Designing a minibinder against a Saccharospirillum acetyltransferase

A tryptophan, with a proline beside it, sits on a loop of our target, ribosomal protein S18-alanine N-acetyltransferase from Saccharospirillum. The site it belongs to also includes strands that mix nonpolar and charged side chains. We follow a 67-residue minibinder against this site, comparing each variant with the baseline, the best design so far. All structures and binding outcomes here are computed predictions, not measurements.

Target sequence: MMHLTPADSRMLDRVRRIDLSAGLHPWPETALVRALQAGELQLATVGNETLGFLVSQAVLDETTLMHLAVAGEHQRQGWGWQMMQGWVEQQRRAGQQRLLLEVRTTNQAAISLYRSLGFDTVGQRRGYYVSPDDVEDALVMALTLSPTGSDPNGVGA

Starting binder: MTLLEQIKARFGLTDAEIEEVVDALLDESDEPYYRLSPTGTNGAEIEPGDYLIVSRERLEALREELR

We begin with D15A, D50N and R58S, which together rank higher and become the baseline. Binder position 15 has no stable contact, and Asn50 rests against target Arg34 as the aspartate did. Ser58 gives up a salt bridge to target Asp61 and most of its contact with Leu60. These contacts do not explain the gain.

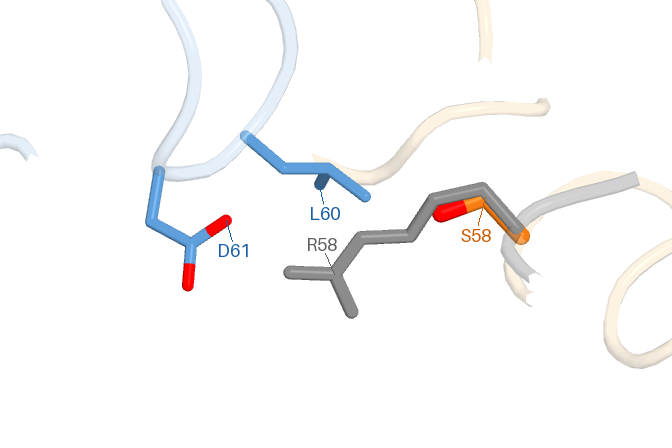
R58S near target Leu60 and Asp61, with the old side chain gray, the new one orange and target residues blue. Only one of the repeated predictions is pictured each time, with dashes for its possible hydrogen bonds; the text goes by what most predictions agree on, which may be fewer bonds.

With L3V, R10N and G49I, computed binding goes down sharply. The binder cannot be placed reliably, so we have only the old contacts to reason from. Its Arg10 pairs with target Glu40, and its loop residue Gly49 lies close to target Trp27 and Met66. Isoleucine may crowd that space, but no mutation is isolated.

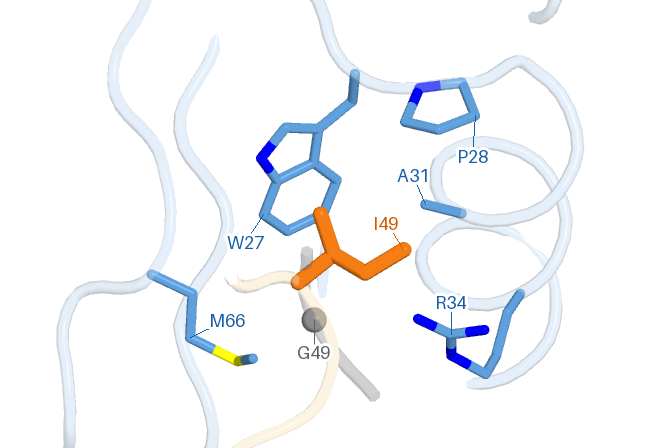
G49I with target Trp27, Pro28, Ala31, Arg34 and Met66.

D27E, A44P and L52F leave predicted affinity about the same and are not kept. Binder position 27 stays out of contact, Pro44 meets target Val130 in place of Tyr128, and Phe52 reaches target Gln57 as well as Val59. Losses elsewhere may offset this, including the salt bridge from binder Arg35 to target Glu102.

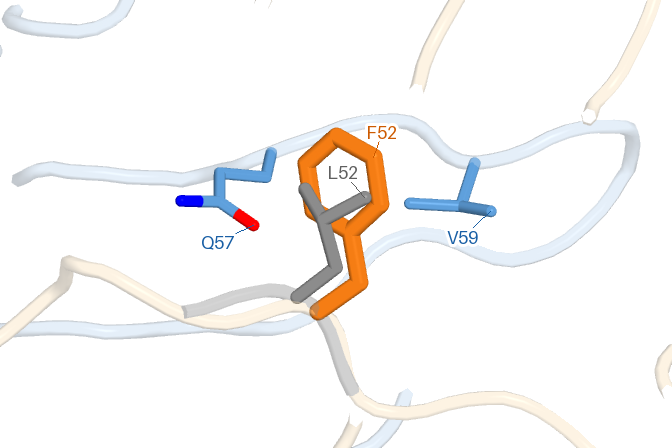
L52F beside target Gln57 and Val59.

The combination R35A, N42S and Y51I comes out behind in the prediction. Binder Arg35 and Tyr51 both offer polar groups to target Glu102, and neither replacement can. Ala35 also largely lets go of target Tyr128, while Ser42 loses a hydrogen bond to target Arg125. Any of these losses could contribute.

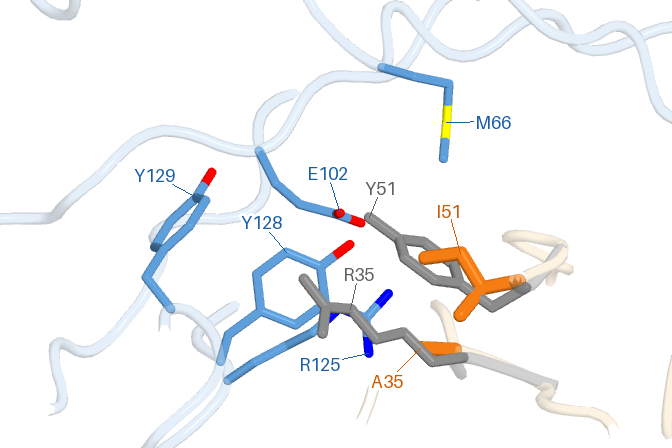
Y51I and R35A with target Met66, Glu102, Arg125 and Tyr128.

Q6L alone is predicted to impair binding. In the binder's first helix, Gln6 lies against target Val59 and hydrogen-bonds to the backbone of Ala58. Leucine keeps only the packing, which suggests that the amide's hydrogen bond matters.

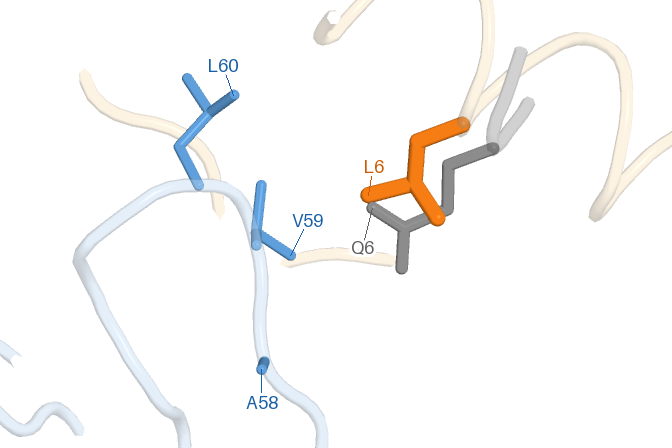
Q6L near target Ala58, Val59 and Leu60.

Y33D ranks far lower. Tyr33, on the binder's first strand, covers target Leu100 and Val122 and hydrogen-bonds to Arg98. Aspartate keeps the backbone bond to target Arg125 and forms a salt bridge with Arg98, but abandons the nonpolar patch and brings a negative charge near target Glu62. The new ion pair apparently cannot repay those costs.

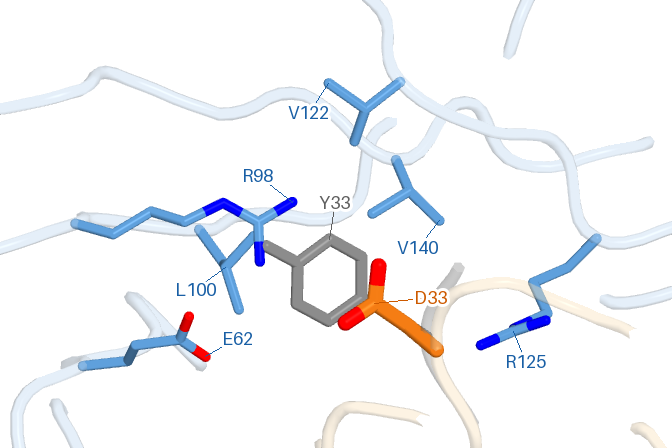
Y33D among target Glu62, Arg98, Leu100, Val122 and Arg125.

I53L is predicted to improve binding and joins the baseline. On the binder's second strand, isoleucine contacts target Thr64, whereas leucine also reaches Leu100 and Glu102. Binder Tyr33 picks up target Val140 too. The two side chains are isomers, so the benefit probably comes from shape.

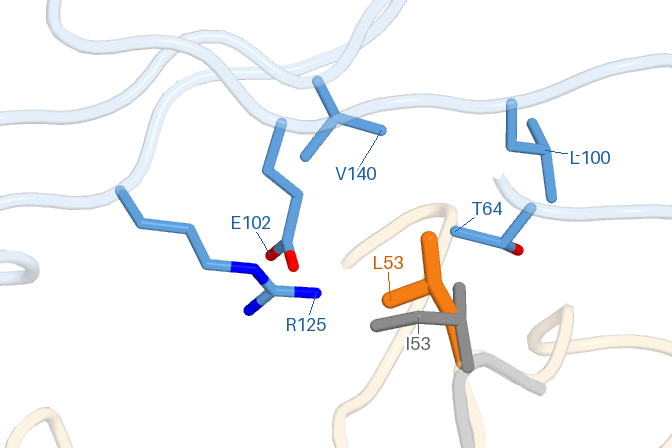
I53L with target Thr64, Leu100, Glu102 and Val140.

Predicted affinity is much lower with T2F, L3V and A44W. Phe2 finds no lasting partner, Val3 meets target Leu60, and Trp44 spans target Tyr128 and Val130. The binder's second strand even gains backbone hydrogen bonds, although its Gln6 slips off target Val59. The contacts offer no clear reason for so large a drop.

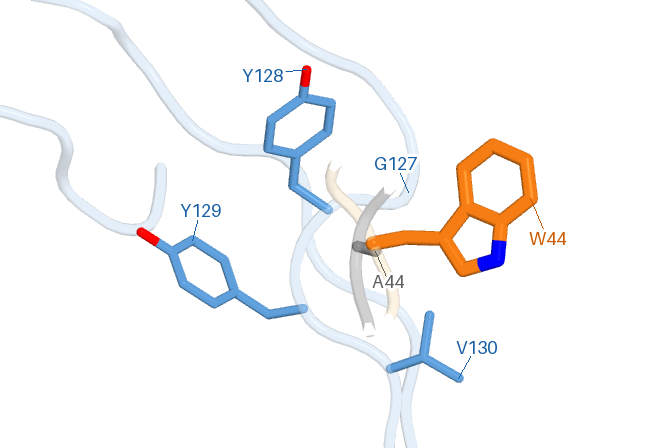
A44W beside target Gly127, Tyr128, Tyr129 and Val130.

Y33L comes out far behind in the prediction. Leucine touches target Glu102 and Val140, but loses the ring's packing against Leu100 and Val122 and the hydrogen bonds to Glu62 and Arg98. Binder Tyr51 also loses its bond to target Glu102. Taken with Y33D, this suggests that the position needs both a broad ring and a polar tip.

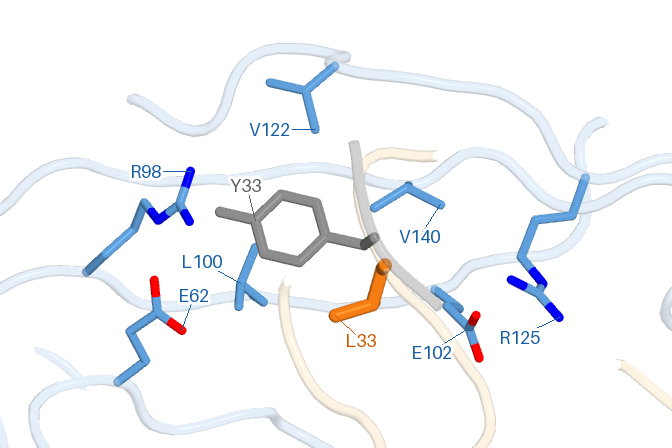
Y33L among target Glu62, Arg98, Leu100, Glu102, Val122 and Val140.

Computed binding goes down with R35K. Lysine still lies along target Tyr128 and hydrogen-bonds to it, but the salt bridge to Glu102 disappears, as do hydrogen bonds from binder Asn42 and Pro48. An earlier variant loses that bridge without ranking lower, so arginine's longer, forked side chain may also help by organizing its surroundings.

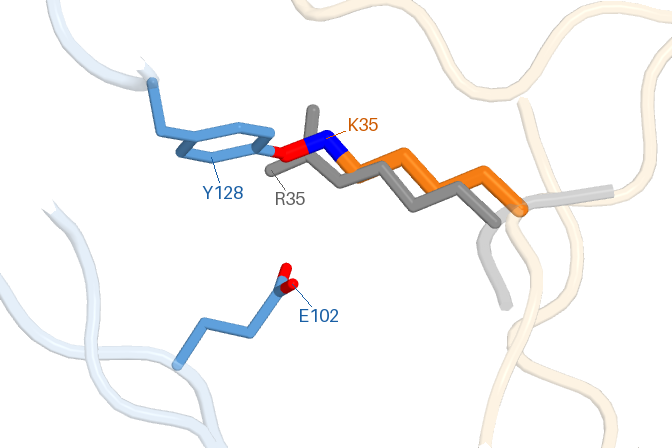
R35K with target Glu102 and Tyr128.

Y51G is predicted to impair binding severely. The backbone hydrogen bond to target Gln57 survives, but the packing on Met66 and the hydrogen bond to Glu102 leave with the side chain. Those losses are the likely cause, and glycine may also loosen this binder loop.

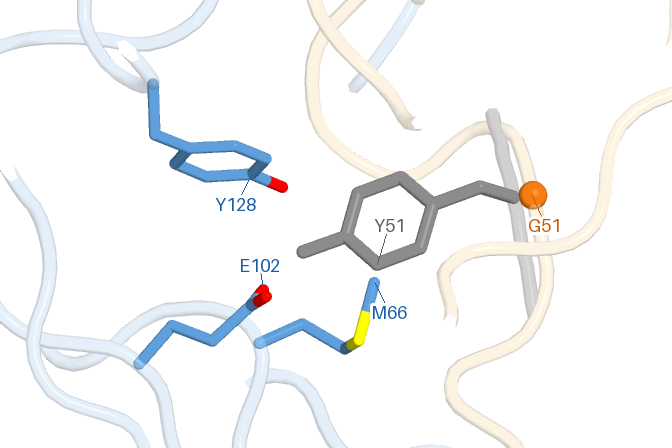
Y51G near target Met66, Glu102 and Tyr128.

A variant carrying A44K, L53F and V54S ranks far lower, and its placement on the target is uncertain. In the baseline, Ala44 touches target Tyr128, Leu53 fits against target Thr64, Leu100 and Glu102, and Val54 only grazes target Val59. Phenylalanine may be too large, or serine may weaken the binder's strand, but we cannot separate these effects from that of the lysine.

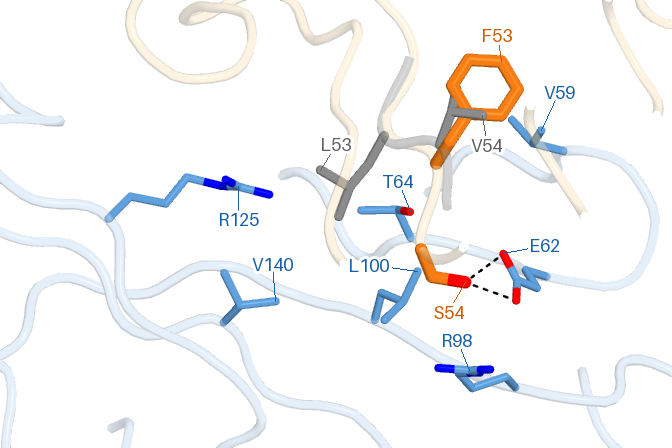
L53F and V54S with target Val59, Glu62, Thr64 and Leu100.

N42Y makes little difference to computed binding, and the baseline stays. Tyrosine finds no stable contact, so the hydrogen bond from the binder's loop residue Asn42 to target Arg125 appears dispensable.

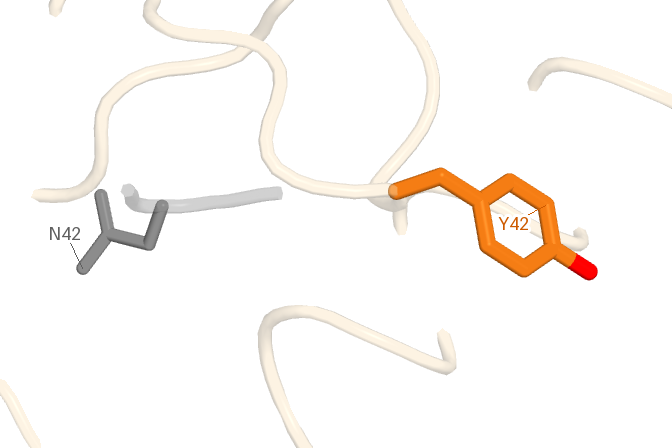
N42Y, with the old binder laid onto the new pose and no target residue near enough to draw.

Together, P48M, G49F and N50E lower predicted affinity. In this binder loop, Met48 loses the proline's hold on target Trp27, Pro28 and Arg34, while Phe49 takes over the first two and adds Ala31. Glu50 forms a salt bridge with target Arg34 as binder Glu47 loses its own. The new contacts largely substitute for old ones, perhaps with a poorer loop shape.

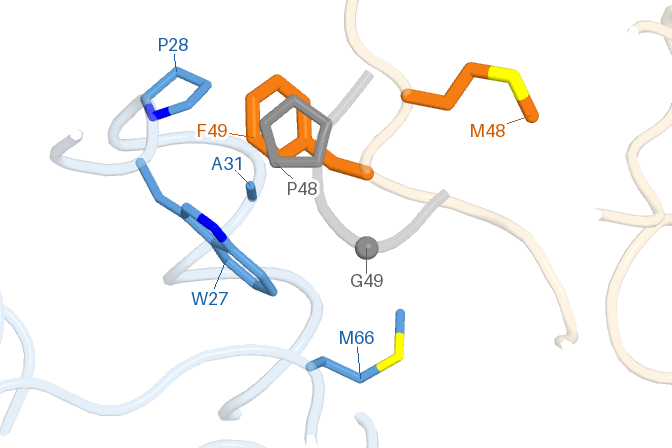
G49F and P48M near target Trp27, Pro28, Ala31 and Met66.

A44K, P48D and L52N come out far behind in the prediction. Lys44 only skims target Tyr128, and Asn52 trades packing against target Gln57 for a hydrogen bond. Asp48 leaves target Trp27 and Pro28 and pairs with Arg34, which again loses binder Glu47. Reduced nonpolar contact is a plausible shared cause.

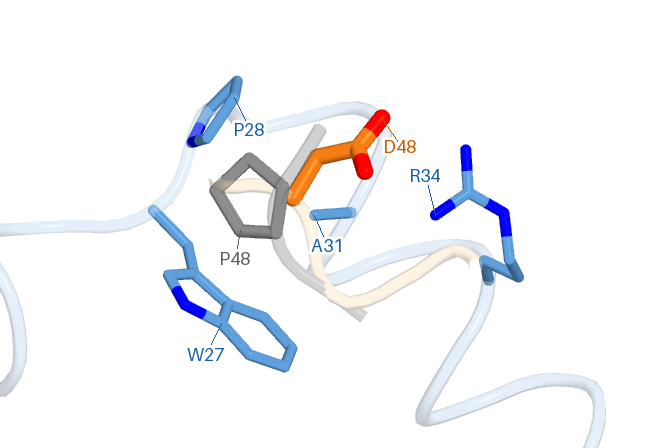
P48D with target Trp27, Pro28, Ala31 and Arg34.

With Q6W, Y51Q and S55K, the design ranks lower. Trp6 lies against target Gln57 and Val59 but lacks the bond to the Ala58 backbone. Gln51 hardly reaches target Met66 and loses Glu102, and Lys55 sets a positive charge near target Arg98. Each is a possible liability.

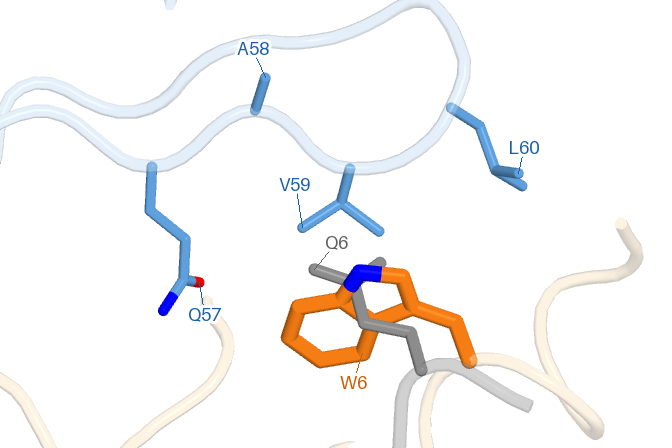
Q6W beside target Gln57, Ala58, Val59 and Leu60.

Computed binding goes up with R10K, A44P and L53V, and all three are kept. Lys10 loses the salt bridge to target Glu40, Pro44 shifts from target Tyr128 to Val130, and Val53 retains only target Thr64. The contacts alone do not account for the gain. Proline may stiffen the loop and valine suits a strand, though A44P also appears in a variant with no net change.

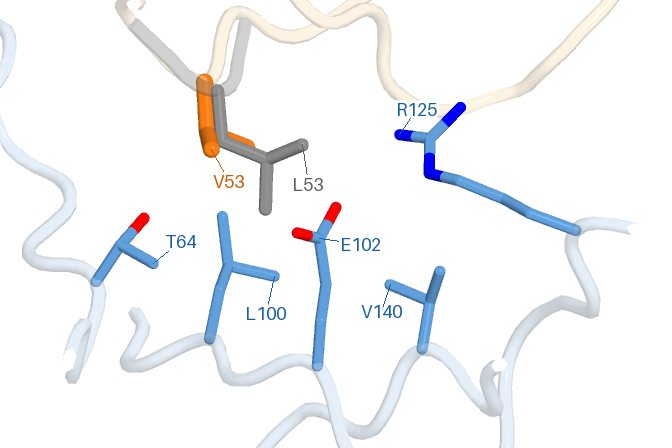
L53V with target Thr64, Leu100 and Glu102.

This is the best design overall, carrying R10K, D15A, A44P, D50N, I53V and R58S relative to the start. It ranks far higher than the starting binder, and its interface is predicted with confidence.

Final binder: MTLLEQIKAKFGLTAAEIEEVVDALLDESDEPYYRLSPTGTNGPEIEPGNYLVVSRESLEALREELR

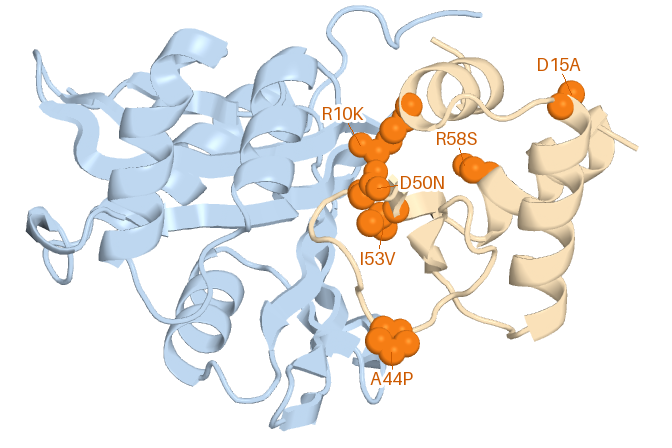
The whole final complex, with the target pale blue, the binder pale orange and side chains that differ from the start as orange spheres.

What does this target want? The predictions most clearly favor two binder tyrosines, each combining packing with a hydrogen bond: Tyr33 against target Leu100, Val122 and Arg98, and Tyr51 against target Met66 and Glu102. They also favor glutamine at binder position 6, to bond with the target backbone, and arginine at 35, alongside target Tyr128. Position 53 suits a modest aliphatic side chain, leucine or valine, near target Thr64. On the weaker evidence of combined mutations, they favor keeping the binder's Glu47, Pro48 and Gly49 by target Trp27, Pro28 and Arg34, and a compact alanine or proline at binder position 44.

The predictions argue against replacing either tyrosine or giving up nonpolar packing for a salt bridge. Bulky residues at binder positions 44, 49 and 53 also look risky, although each is seen only alongside other mutations.